# Substitutions in a minibinder against a Bacteroidales 3'-5' exonuclease

The target was a 3'-5' exonuclease from Bacteroidales.

Target sequence: MTFKAKIEASEIERLSVAEFGGEICVIDHISEEYFKAVEYLKKQKILGFDTETKPTFTANERRNRVALLQLSGDDKAFIFRLIKLGIPDDLAKILSNARIKKVGAAVHDDIRGLQHYKQFVAKGFVDLQKIGKDYGIEEKSVRKMAGIILNLRVSKSQQLSNWESNELSHGQIQYAAIDAWACREMYVKLIAEKAKVEENPKAKVEEKPNTKAKAKQKETICQ

Starting binder: NFRKLLKEFLQEFKDMVQSLQEELDDRKKSGDDDEEDRAELIALFLKAMVKHLVKFLKKVEKEQ

Backbone model:
């Protein structure tokens, strides 16, 4: 298990672009799609987790509300538009379920932002910035960690976009889903590498970084 | 009342600078704080400032 400690921006630019080939659903109200999303998410053991907040420089006492909550399995990602949806009880139960890991980067402030919508006890959250140190990784951002762990380039082109816009663009939807999915994939790769070392100590020195099989791109957006 | 409008503008400007500081702090936490990341954020802030200044000037024109 040999991950780089750091990675340069020029190295990242040469990597294959991360693509999510799974189904992406944008959900902004209680609906059949919402209930299907909750049923899928409840069955997962590991979810990728991220949030998006509109950057703004207005004279407002409060920081902008968290606009999006993203939860991703391996083949479906859900973007919950919280300003319209809030956080209903059964979604909050997923965030409080210790048996479902929610994997993200710098998750403490994300959790605090979600709790402004509904008080819940956060359980099962995993912070890649913390775990990555155990593997010698010094980079903190999703983009740099994805370059090191997954050998993929995760775009930051939508990072400062308007996440509160009436309709999210295709690029915003792809960006938001990929950030959450990449966090899941990084965790899965790290625990798989740890399991290999513990099962066969001889292999740990000679294991090459896996070339990630390309996910088939499936640009389905459900309403 | 120009003095009142100016005081409101200055307070809003201070609030906008505070928001920029908070965004910069968030980027340090996430690790997205290299030179290019900061330049992007500052450019966005400057665009917001120009819009805010234009709004202020329009308010001043209406009072005259």
């Amino acid at each position: 298990m040999t991950f780089k400690a750091k990675i340069e921006a020029s190295e990242i630019e040469r990597l294959s672009v991360a693509e999510f080939g799974g189904e992406i659903c944008v959900i902004d109200h209680i609906s059949e799609e919402y209930f299907k999303a909750v049923e899928y998410l409840k069955k997962q053991k590991i979810l990728g987790f991220d949030t998006e907040t509109k950057p703004t420089f207005t004279a407002n006492e409060r920081r902008n509300r968290v606009a999006l909550l993203q939860l991703s399995g391996d083949d479906k990602a859900f973007i919950f538009r919280l300003i319209k949806l809030g956080i209903p009880d059964d979604l909050a139960k997923i965030l409080s379920n210790a048996r479902i890991k929610k994997v993200g980067a710098a998750v403490h402030d994300d959790i605090r932002g979600l709790q402004h919508y509904k008080q819940f006890v956060a359980k099962g959250f995993v912070d890649l910035q913390k775990i990555g140190k155990d593997y010698g990784i010094e980079e903190k951002s999703v983009r740099k960690m994805a370059g090191i762990i997954l050998n993929l380039r995760v775009s930051k082109s939508q990072q400062l976009s308007n996440w509160e816009s009436n309709e999210l663009s295709h690029g915003q939807i792809q960006y938001a889903a990929i950030d959450a999915w990449a966090c899941r994939e990084m965790y899965v790769k790290l625990i798989a590498e740890k399991a290999k070392v513990e099962e066969n100590p001889k292999a740990k020195v000679e294991e090459k970084p896996n070339t990630k099989a390309k996910a088939k791109q499936k640009e389905t957006i459900c309403q | 009342n120009f003095r009142k409008l100016l005081k409101e503008f200055l307070q809003e400007f201070k609030d906008m600078v505070q928001s920029l500081q908070e965004e910069l702090d968030d980027r340090k936490k996430s690790g997205d704080d290299d030179e290019e990341d900061r330049a992007e954020l500052i450019a966005l802030f400057l665009k917001a400032m120009v819009k805010h200044l234009v709004k202020f000037l329009k308010k001043v024109e209406k009072e005259q």

All structures and binding outcomes below were computed rather than measured.

## The first helix and the target's F57 loop

The first mutant carried L20→A, at a leucine in the binder's first helix that rested against target F57. The starting design was predicted to be by far the better binder and remained the current lead. The mutant could not be placed reliably on the target, which suggested that the leucine's hydrophobic bulk supported the interface, the binder's fold or both.

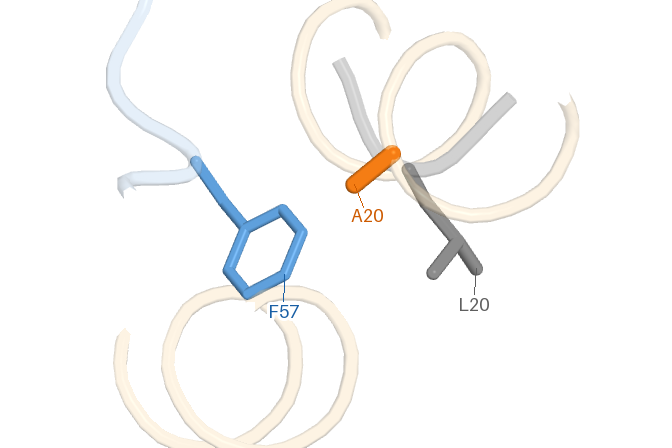
L20→A is laid onto the starting pose beside target F57, with the old side chain gray, the new one orange and the target residue blue. Only one of the repeated predictions is pictured each time, with dashes for its possible hydrogen bonds; a bond that most other predictions lack is treated as absent in the text.

## Around target D109 and D110

K29→R/S30→K altered the end of the first helix. K29 formed a salt bridge with target D109 and a backbone hydrogen bond to target Q129, whereas S30 only grazed the target. The mutant gave a predicted affinity gain and became the current lead. R29 kept both interactions and packed against D109, while K30 paired with target D110, lay against A106 and hydrogen-bonded to the A105 backbone. The added charge pair was a plausible cause, although neither substitution was tested alone.

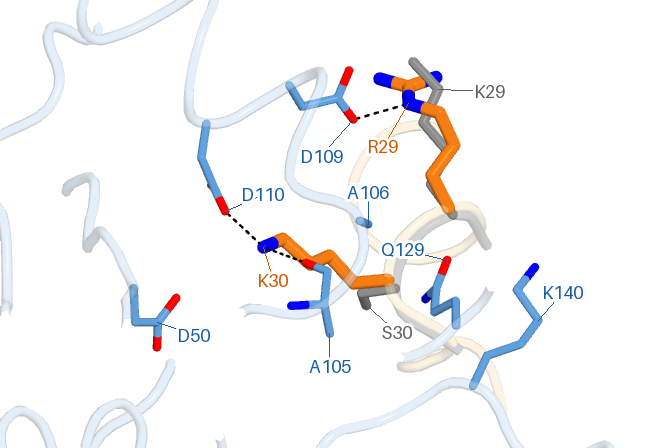
K29→R/S30→K is shown with target A105, A106, D109, D110 and Q129.

D26→F replaced a first-helix aspartate lying close to the like-charged target D109. With this substitution, binding was expected to strengthen, and F26 was carried forward. The ring packed against target R63 and D109, and binder E23 gained a salt bridge with R63. Exchanging charge repulsion for packing probably accounted for the gain.

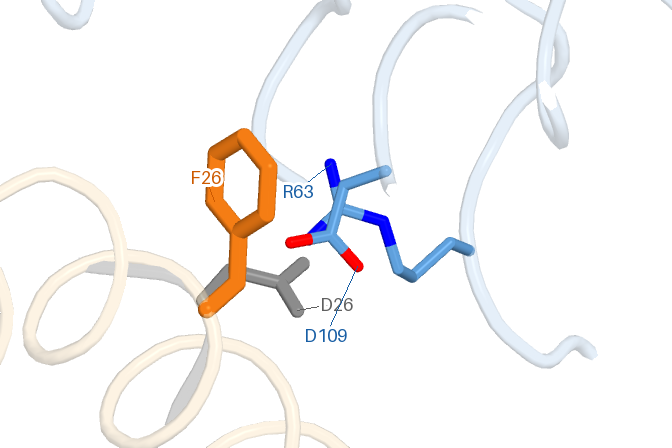
D26→F is shown with target R63 and D109.

## Along the target loop from T53 to N64

E12→I/E36→D/F45→Y spanned both helices: E12 touched target A59, E36 brushed K156, and F45 leaned on F57. After these substitutions, the binder showed a modelled loss in affinity relative to the current lead. I12 kept its contact, D36 had no lasting one, and Y45 added a hydrogen bond to the target T56 backbone. Binder L20 and L41, however, lost contact with F57, so disturbed packing may have outweighed the new bond.

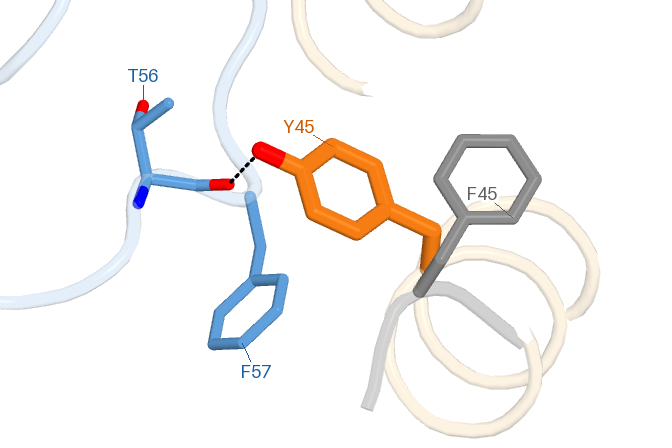
F45→Y is shown with target T56 and F57.

E23→W removed the first-helix glutamate that paired with target R63. The mutant was predicted to rank above the current lead and replaced it. The tryptophan lay across target T53, K54, P55 and F57 and hydrogen-bonded to the T56 backbone, while binder L41 and L44 gained contact with target L160. A broad ring covering this loop appeared to be worth more than the salt bridge.

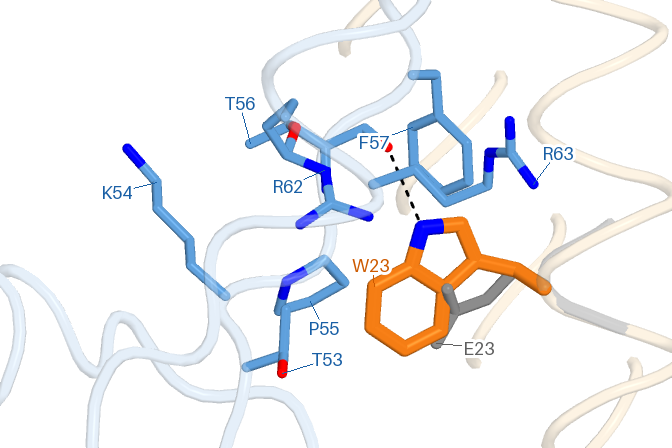
E23→W is shown with target T53 through F57, R62 and R63.

E22→R reversed the charge of the neighboring glutamate, which formed a salt bridge with target R63. The mutant was predicted to roughly match the current lead and was not kept. R22 found no stable partner, implying that this salt bridge contributed little.

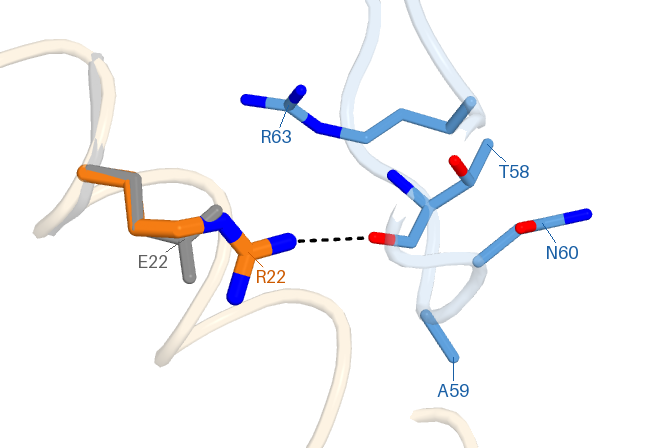
E22→R is shown with target T58, A59, N60 and R63.

## The two helices and their connecting loop

L20→F/L41→M/L44→F changed three leucines around target F57. L41 and L44, in the second helix, also touched target L160, and L44 reached P55. The result was a predicted loss of affinity. Both phenylalanines retained the leucines' partners, but M41 disengaged, and binder W23 lost target T53 and K54 while gaining L160. The larger rings may have displaced the tryptophan.

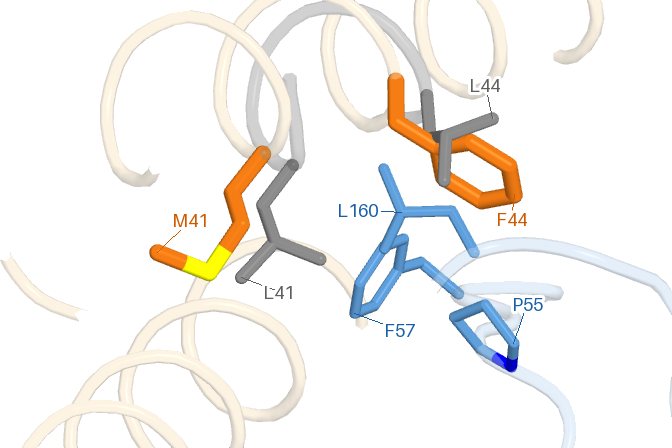
L41→M/L44→F is shown with target P55, F57 and L160.

G31→Y/L41→G replaced a loop glycine that skimmed target Q129, K140 and S141, along with the leucine against target F57 and L160. When both were applied, binding was expected to weaken. Neither new residue made more than glancing contact. Binder K30 gained a salt bridge with target D50 but lost its bond to A105, and binder D32 approached the like-charged target E139. Lost packing, a less stable helix or a reshaped loop could each have contributed.

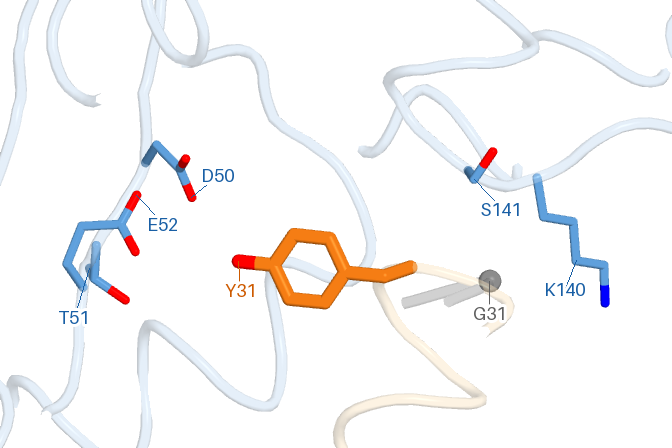
G31→Y is shown with target D50, T51, E52, K140 and S141.

Q18→A shortened a first-helix residue with no persistent target contact. The mutant showed approximate parity in computed affinity with the current lead, which was retained. A18 also stayed clear of the target, consistent with a position outside the interface.

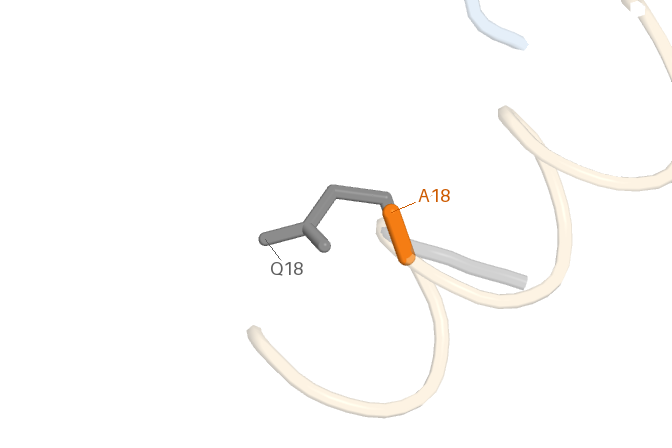
Q18→A is shown with no target residue near enough to draw.

In D32→M/D37→T/E63→S, loop residue D32 had paired with target R143 and hydrogen-bonded to Q159. In the second helix, D37 had paired with target K156, and E63 had no regular partner. The mutant ranked above the current lead in predicted binding, and all three substitutions were carried forward. M32 packed against target S141 and K156, T37 hydrogen-bonded to Q159, and S63 remained unengaged. Binder K30 also gained a salt bridge with target D50. These contacts may have outweighed the lost salt bridges and some lost packing at binder L41 and L44, but no single substitution could be credited.

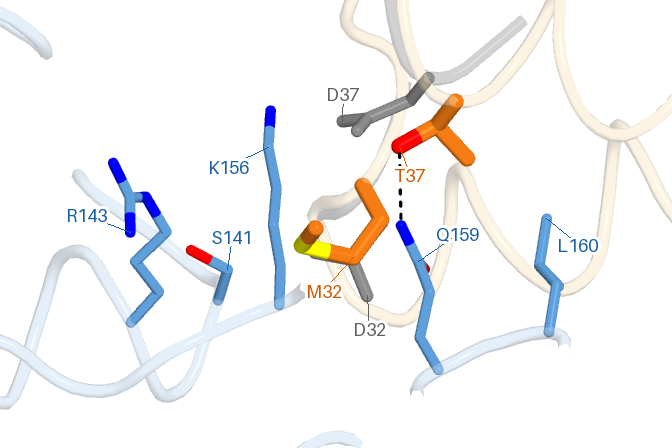
D32→M/D37→T is shown with target S141, R143, K156, Q159 and L160.

## Around target P55 and F57

L44→A truncated the leucine lying against target P55 and F57. The current lead was predicted to remain the better binder. A44 reached F57 but not P55, and the hydrogen bond from binder S19 to target T56 disappeared, as did the salt bridge from binder K30 to target D50. Alanine was probably too short to seat the second helix against the loop.

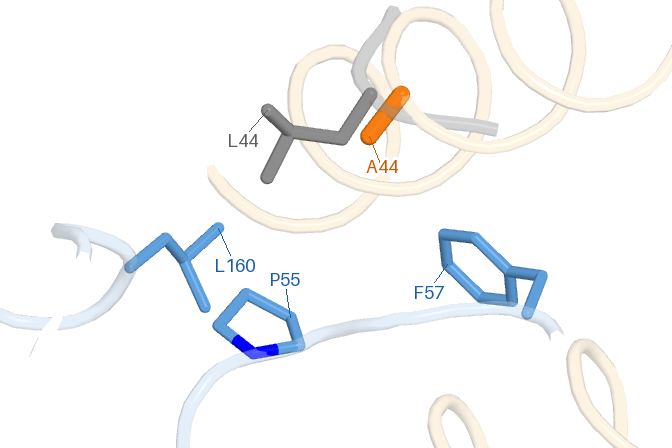
L44→A is shown with target P55, F57 and L160.

E12→D/W23→F/A48→F changed residues touching target A59, the loop from T53 to N64, and F57, respectively. By then W23 also hydrogen-bonded to target N64 and reached L160. Predicted affinity fell. D12 still touched A59 and F48 added target T56, but F23 retained only P55 and F57. The smaller ring, lacking a hydrogen-bond donor, was one likely cause, and crowding at position 48 was another.

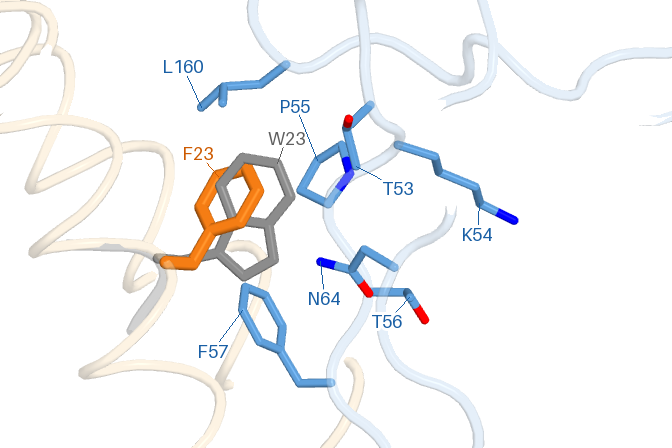
W23→F is shown with target T53 through F57, N64 and L160.

## Around target D50, D110 and Q129

R29→Y/K30→R/A48→T altered the arginine paired with target D109, the lysine paired with target D50 and D110, and the alanine against target F57. Binding was expected to weaken greatly. Y29 lost the salt bridge and the backbone bond to target Q129, whereas R30 and T48 kept their predecessors' contacts. This pointed toward the lost charge at position 29 without excluding the other substitutions.

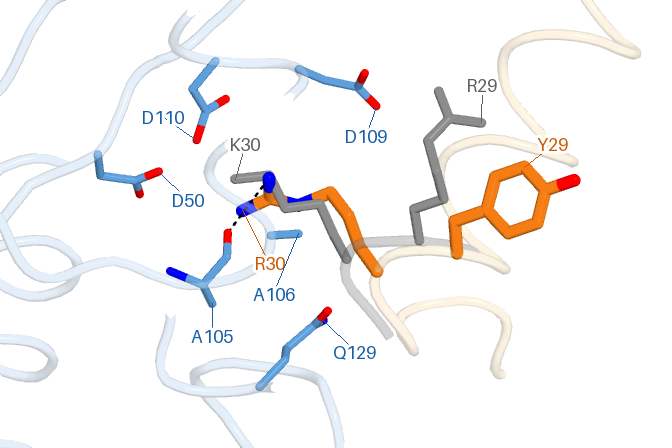
R29→Y/K30→R is shown with target D50, A105, A106, D109, D110 and Q129.

K30→L changed only the lysine that bridged target D50 and D110 and contacted A105 and A106. After it, the binder showed a modelled loss in affinity relative to the current lead. L30 made only a backbone hydrogen bond with target S141, and binder M32 lost its packing. A hydrophobic side chain appeared ill-suited to this acidic site.

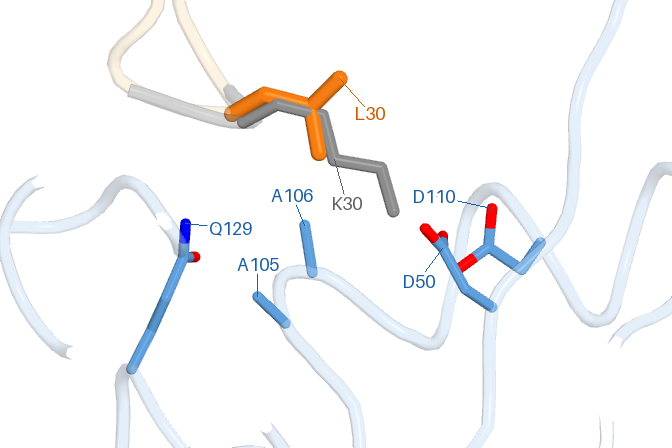
K30→L is shown with target D50, A105, A106, D110 and Q129.

## The target-facing sides of the helices

D15→Q replaced a first-helix aspartate resting on target A59. The mutant was predicted to rank alongside the current lead and was not adopted. Q15 instead hydrogen-bonded to the target N60 backbone, apparently an even exchange.

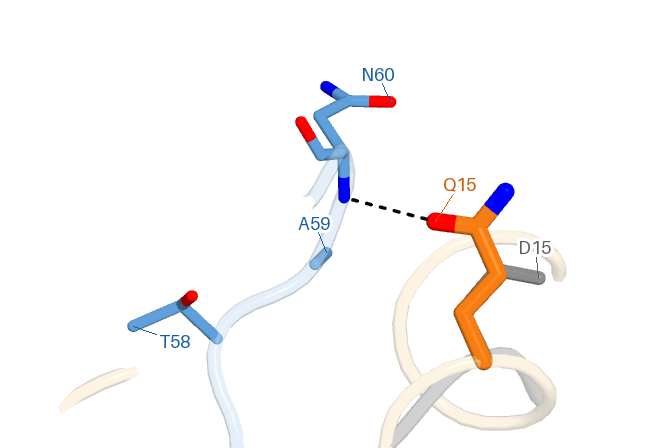
D15→Q is shown with target T58, A59 and N60.

T37→I/A48→V changed the threonine bonded to target Q159 and the alanine against target F57. The current lead was predicted to be much the better binder. I37 traded the hydrogen bond for packing on target K156, binder M32 lost target S141 and K156, and V48 still touched F57. The missing polar bond or a branched side chain in a tight space could have been responsible.

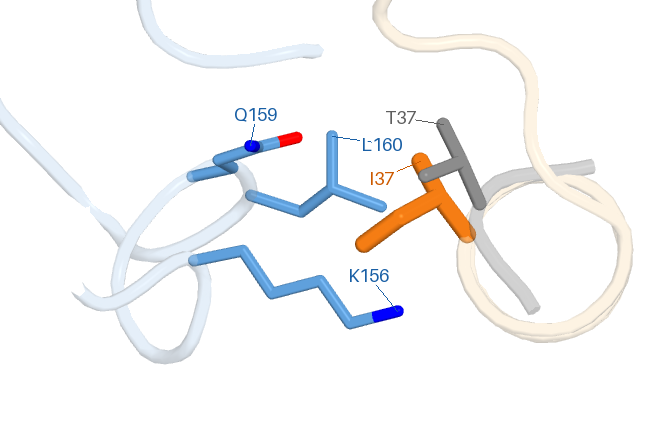
T37→I is shown with target K156, Q159 and L160.

L20→I/F26→Y/F45→P altered L20 and F45, both against target F57, and F26, against target D109. The mutant gave a large predicted loss of affinity. Each new residue kept its partner, so those contacts did not explain the result. Elsewhere, binder S19 lost target T56 and F57, and binder W23 lost T53, although binder D34 and E36 gained salt bridges. Proline may have distorted the second helix and shifted the pose.

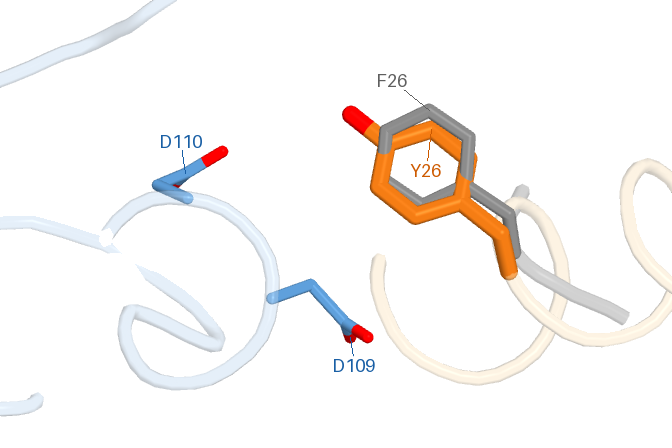
F26→Y is shown with target D109 and D110.

## The resulting interface

The best design carried E23→W/D26→F/K29→R/S30→K/D32→M/D37→T/E63→S and was predicted to bind far better than the starting design.

Final binder: NFRKLLKEFLQEFKDMVQSLQEWLDFRKRKGMDDEETRAELIALFLKAMVKHLVKFLKKVEKSQ

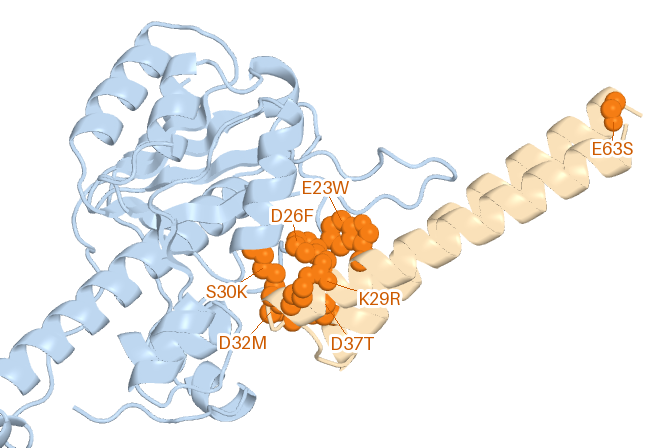
The final complex is shown with the target pale blue, the binder pale orange and the side chains that differ from the start as orange spheres.

The predictions favored a binder that enclosed target F57 with M16, S19, L20, L44, F45 and A48 and spread a large aromatic, W23, across the same target loop. Near target D109, they favored an uncharged ring over an acid at binder position 26. They also favored positive side chains at 29 and 30, facing target D109, D110 and D50. Methionine at 32 and a small hydrogen-bonding residue at 37 suited the surface around target K156 and Q159, though only combined substitutions supported this. Binder positions 15, 18 and 22 tolerated the substitutions tried.

The predictions argued against shortening binder L20 or L44 to alanine and against making position 30 hydrophobic. Less certainly, because these changes never came alone, they disfavored a smaller ring at 23, loss of charge at 29, replacement of L41, proline in the second helix and side chains larger than alanine at 48.